Engineer: Our target is a eukaryotic protein containing the alpha-beta domain of large ribosomal subunit protein uL6, and the site spans strands and adjoining loops.

The target sequence is: MKVINSQKKITIPEGVTAEVKSRSVKITGPRGTLSKSFNHLSMDINLIKDKNIIQLDVWFGNKAQIACIKTVSSHIENMITGVTKGFEYKMRFVYAHFPINVAVVDSGRTVEIRNFFGEKIVRRIELLNGITCVRSEKVKDEIVLSGNDLELLSQSCATIQLRSAIKYKDVRKFLDGIYVSERNVIETN

The starting minibinder, 65 residues long, is: GEYERAMEALKEIMEMLLQMIQEAMDKAQTDDKDVKARNRALVDLLFELLQATQKAKDYVIEQHQ

The predicted pose of the binder on its target:
Amino acid sequence: MKVINSQKKITIPEGVTAEVKSRSVKITGPRGTLSKSFNHLSMDINLIKDKNIIQLDVWFGNKAQIACIKTVSSHIENMITGVTKGFEYKMRFVYAHFPINVAVVDSGRTVEIRNFFGEKIVRRIELLNGITCVRSEKVKDEIVLSGNDLELLSQSCATIQLRSAIKYKDVRKFLDGIYVSERNVIETN
Amino acid sequence: GEYERAMEALKEIMEMLLQMIQEAMDKAQTDDKDVKARNRALVDLLFELLQATQKAKDYVIEQHQ
């Protein structure tokens, strides 16, 4: 069964500018600009300038098409949050015998993992565009990644976690690694 | 034997703890300040338990050798 219309409205806050052309959305705020294309979706995306609203419409949609409304609206809301407040993820090191040594280099753009299971190999991860990392000053064995683009932030953290995992090892070395422990919107006080 | 059963049990506990951590982090994604605070505290506790379980696993390995 198809639904005649499914609709979602996204309010653009003060200090944020939105541009919509076809199904490409550009959000500009105090922290910068983010763009994302939704051209692959059967969906109407319109900017209602006099009300500062981005309106999503799916006409005669099946379940999958209607579910995309929530996904697209969440992406746009995250873009707005990203350019106004920004996002941060915290990651913690878990280990038994071999403390994981993490160095942050290239002005926060590269993460180096050393002594993973006592290995001498250095695991080097370059973070995605706009994503930076710092060591936590208050919590031991923690790093904090931040950026405006939540998808790139999440992907950078996933890369760190994947690169700090054992793919061939038995249960004796199970679960040593670097794991996401907290997901935040940055507070500007 | 006993060693293999102990190692499998510890593995299952650690996998459960990681799943519970993920669920708690998801629940902390809320505007309800009390729910957020409780789940963040739960994440902290679960990480402590995960670390303790790792140490217990090392002890079992050492006693087998």

Analyst: All the structures and outcomes here are computed, and none comes from an experiment.

Engineer: Does M14I, in the binder's first helix, favour or disfavour binding? The start has no reliable placement, so M14's contacts are unknown.

Analyst: It is predicted to disfavour binding, so the start remains the running best. Placement stays uncertain, leaving no contacts to explain why.

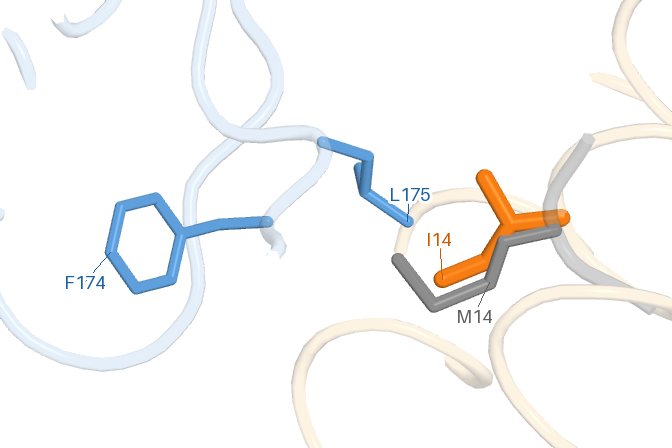
M14I is shown with target F174 and L175, the old side chain gray, the new one orange and target residues blue. These views use one predicted model apiece and draw its polar contacts as dashes; some don't hold up in repeat predictions, and the text doesn't count them.

Engineer: Is D58Y, in the second helix, better, worse or the same? The aspartate's contacts are also unknown.

Analyst: Better in the prediction, and it becomes the running best. The tyrosine rests against target A96, H97 and F174, a largely nonpolar patch that probably suits a ring more than a charge.

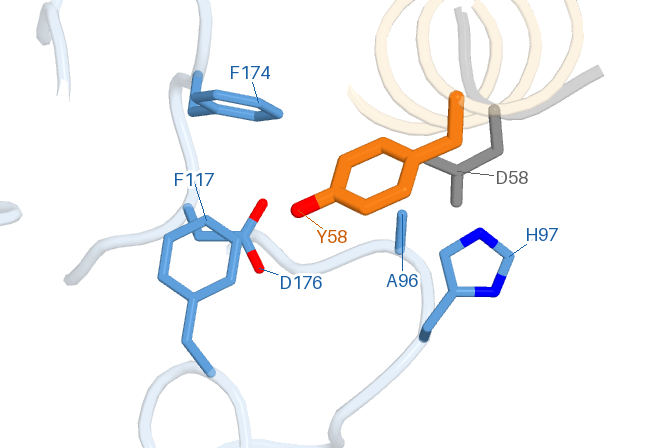
D58Y is shown with target A96, H97, F117, F174 and D176.

Engineer: In the first helix, K11 lies against target R172, and M14 against target L175. What does K11Y+M14G do to affinity?

Analyst: It raises predicted affinity greatly, and both substitutions carry forward. Y11 meets target K173 and L175, while G14 only grazes L175. Binder K57 shifts its packing from target K173 to F174, and binder Q54 loses a hydrogen bond to target D176. Relieving repulsion between positive charges may help, as may making room for the ring, but neither substitution can be credited alone.

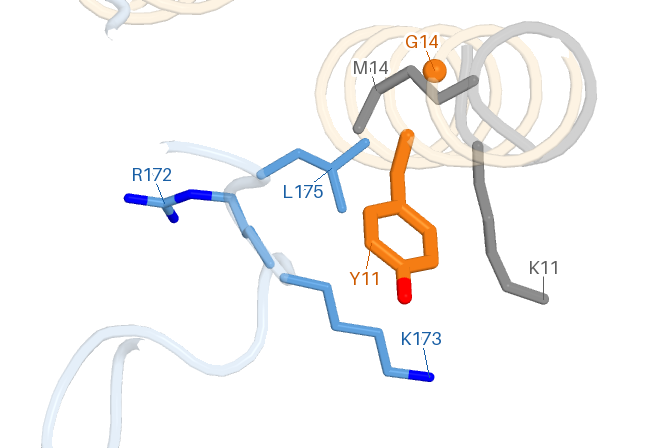
K11Y+M14G is shown with target R172, K173 and L175.

Engineer: I61, in the second helix, touches target F174. How does binding shift, if at all, with I61Y?

Analyst: Predicted binding shifts sharply upward, making this the running best. Y61 keeps that contact and both lies against and hydrogen-bonds to target R172. A ring with a polar tip seems to serve both neighbours, although binder K57 loses its hydrogen bond to the backbone of target K173.

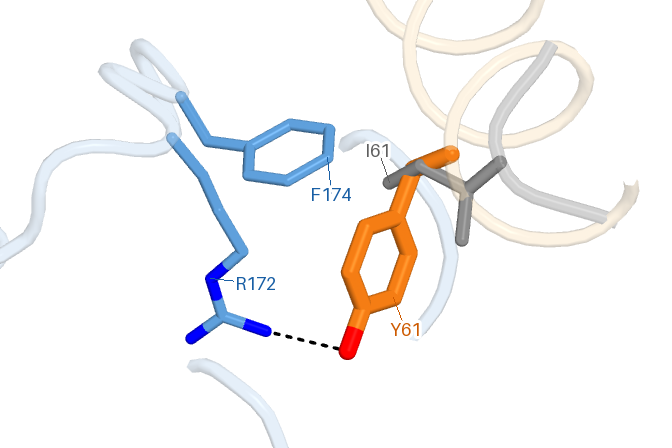
I61Y is shown with target R172 and F174.

Engineer: Q51, in the same helix, hydrogen-bonds to the backbone of target Y95. Is Q51V an upgrade or a downgrade?

Analyst: Neither; it is a predicted sideways move and isn't kept. Valine touches target V94, and binder K55 replaces Q54 against target A96. Nonpolar contact may offset the lost bond.

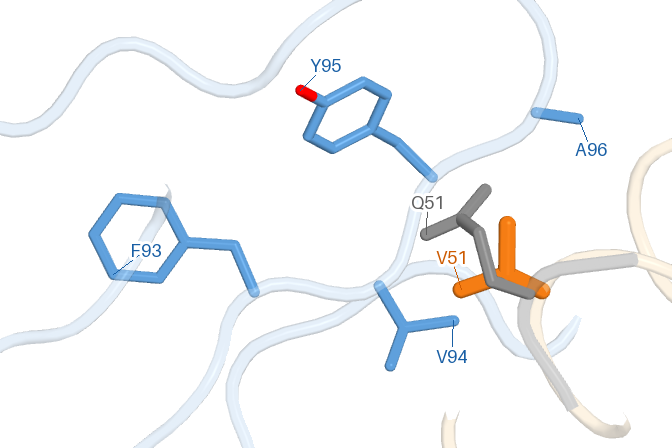
Q51V is shown with target F93, V94, Y95 and A96.

Engineer: R40, also in the second helix, forms a salt bridge with target E182 and hydrogen-bonds to target N184 and the R183 backbone. Does R40H favour or disfavour binding?

Analyst: It is expected to do neither, so R40 stays. Histidine loses those bonds but still touches E182, while binder M25 gains contact with R183. That polar network apparently adds little overall.

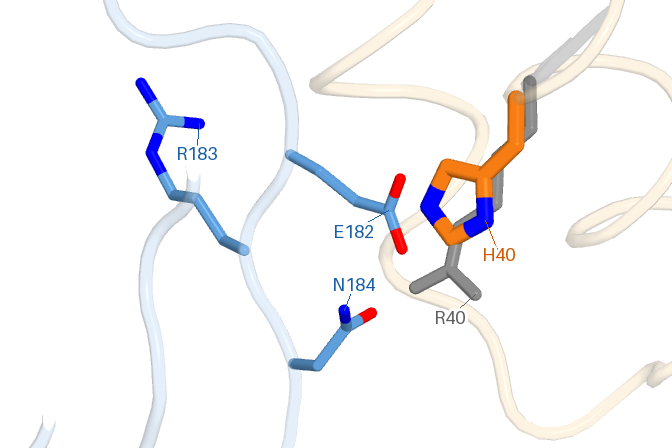
R40H is shown with target E182, R183 and N184.

Engineer: M25, in the first helix, sits against target V180 and S181. Is M25V better, worse or the same?

Analyst: About the same as modelled, and the running best stands. Valine touches target S181 and R183, and binder Q29 also settles against R183. One set of contacts plausibly replaces another.

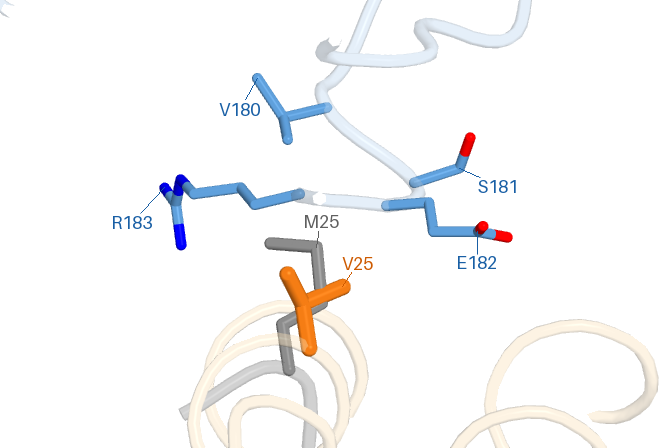
M25V is shown with target V180, S181, E182 and R183.

Engineer: In that helix, M7 contacts target R172 and F174, and Y11 contacts target K173 and L175. What does M7W+Y11N do to affinity?

Analyst: It lowers computed affinity, so neither is kept. W7 touches K173 and F174, while N11 reaches only K173. Binder Y61 loses its hold on target R172, and binder K57's hydrogen bond moves from the R172 backbone to that of K173. Losing the ring at position 11 or accommodating tryptophan could be responsible; this design cannot separate them.

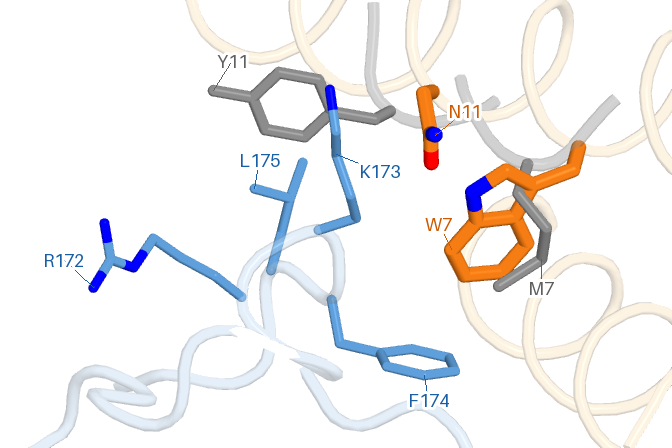
M7W+Y11N is shown with target R172, K173, F174 and L175.

Engineer: Nearby, binder E8 forms a salt bridge with target K173. How does binding shift with E8Q?

Analyst: Predicted binding hardly shifts, and E8 stays. Glutamine hydrogen-bonds to the same lysine, suggesting that a neutral polar partner is enough.

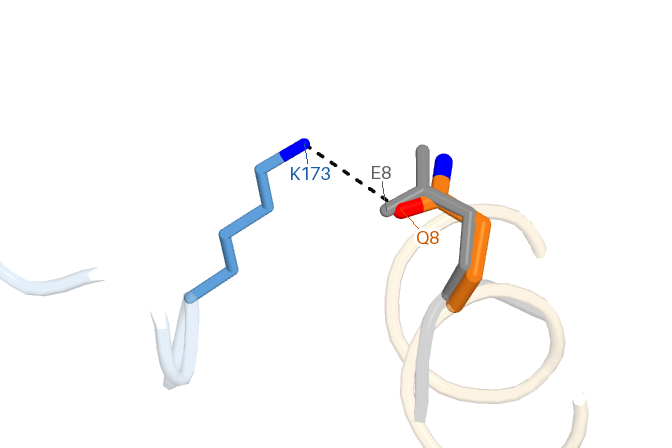
E8Q is shown with target K173.

Engineer: Q54, in the second helix, touches target A96 and L175 and hydrogen-bonds to the latter's backbone. Is Q54Y an upgrade or a downgrade?

Analyst: A predicted downgrade, so Q54 stays. Tyrosine keeps those interactions and adds target V94, Y95 and D176, but binder L18 loses contact with L175. The bulky ring may crowd the interface despite touching more of it.

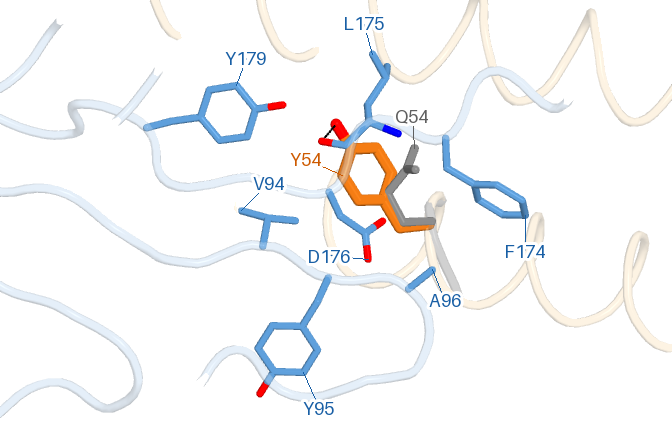
Q54Y is shown with target V94, Y95, A96, F174, L175, D176 and Y179.

Engineer: Back at binder Q51, which bonds to the backbone of target Y95, does Q51I favour or disfavour binding?

Analyst: Neither, by prediction, and it isn't carried forward. Like valine, isoleucine meets target V94, with binder K55 replacing Q54 against target A96. Trading the hydrogen bond for nonpolar contact again seems roughly even.

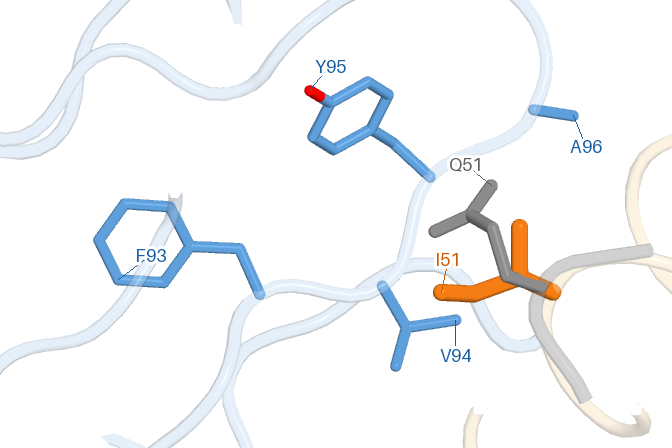
Q51I is shown with target F93, V94, Y95 and A96.

Engineer: Binder R40 engages target E182, R183 and N184, while D44, a helical turn away, forms a salt bridge with target R92. How does R40N+D44K compare with the running best?

Analyst: It is modelled as about the same, and neither is kept. N40 touches E182, and K44 only brushes R92 and E182. Binder M7 loses target F174, but binder K36 gains hydrogen bonds to N184 and the R183 backbone, perhaps compensating for the missing arginine.

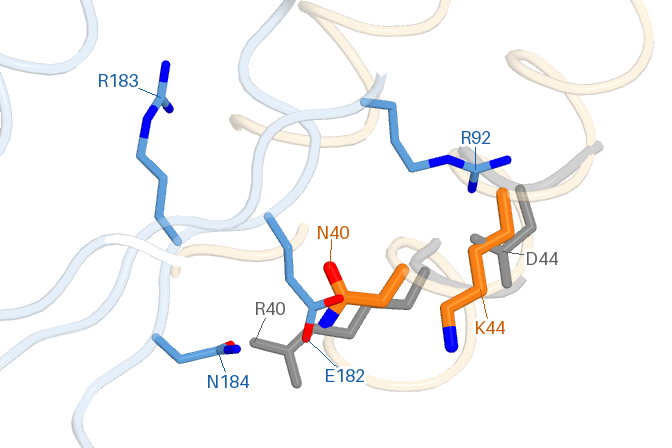
R40N+D44K is shown with target R92, E182, R183 and N184.

Engineer: What does R40T do to affinity, given that arginine's bonds to target E182, R183 and N184?

Analyst: It leaves predicted affinity essentially unchanged, so R40 remains. Threonine scarcely reaches E182, and binder K36 again bonds to N184. Together, the replacements suggest that position 40 is tolerant.

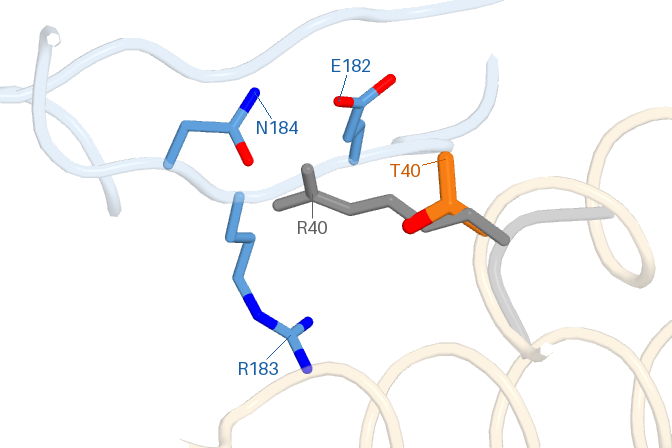
R40T is shown with target E182, R183 and N184.

Engineer: Q29, in the binder's loop, hydrogen-bonds to the backbone of target R183. Does binding shift with Q29D?

Analyst: No real shift is predicted, and Q29 stays. Aspartate makes no lasting contact with the target, so that bond appears dispensable.

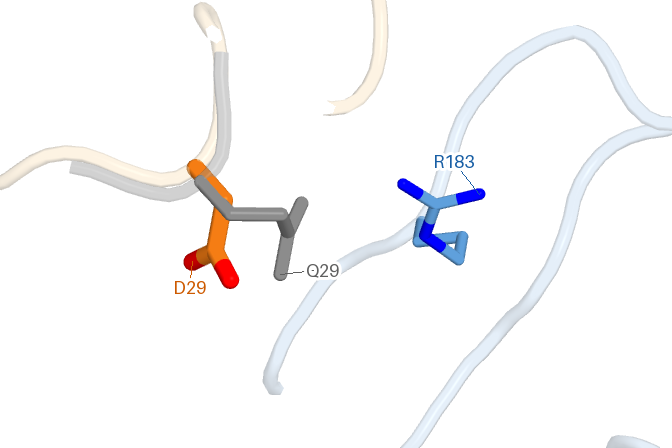
Q29D is shown with target R183.

Engineer: Binder Y58 rests against target A96, H97 and F174. Is Y58F an upgrade or a downgrade?

Analyst: A sideways move in the prediction, so Y58 stays. Phenylalanine meets the same residues, which suggests that the ring matters and the hydroxyl adds little.

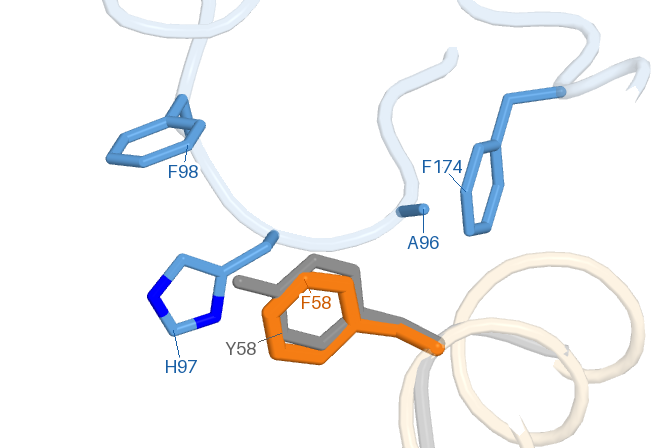
Y58F is shown with target A96, H97, F98 and F174.

Engineer: Which design ranks best overall?

Analyst: K11Y+M14G+D58Y+I61Y, which has a confidently modelled interface and is predicted to bind far better than the start.

Its sequence is: GEYERAMEALYEIGEMLLQMIQEAMDKAQTDDKDVKARNRALVDLLFELLQATQKAKYYVYEQHQ

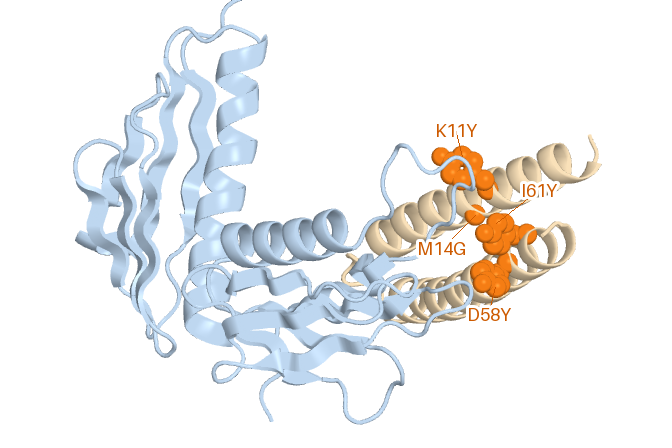
The final complex is shown with the target pale blue, the binder pale orange and side chains that differ from the start as orange spheres.

Engineer: What does this target want from a binder?

Analyst: The predictions favour aromatic side chains against the target loops carrying A96, H97 and R172 through L175. On the binder, that means tyrosine or phenylalanine at 58, tyrosine at 61, and tyrosine at 11 with glycine at 14, supported only as a pair. Binder L18, F47 and L50 add nonpolar contact around target V94 and Y179, though no substitution tests them.

Binder position 51 accepts glutamine, valine or isoleucine, and the substitutions at 8, 25, 29, 40 and 44 make little difference. The predictions disfavour tyrosine at 54, the M7W+Y11N pair and, in the starting design, isoleucine at 14. They favour fitting rings to those loops over simply adding bulk or preserving every salt bridge.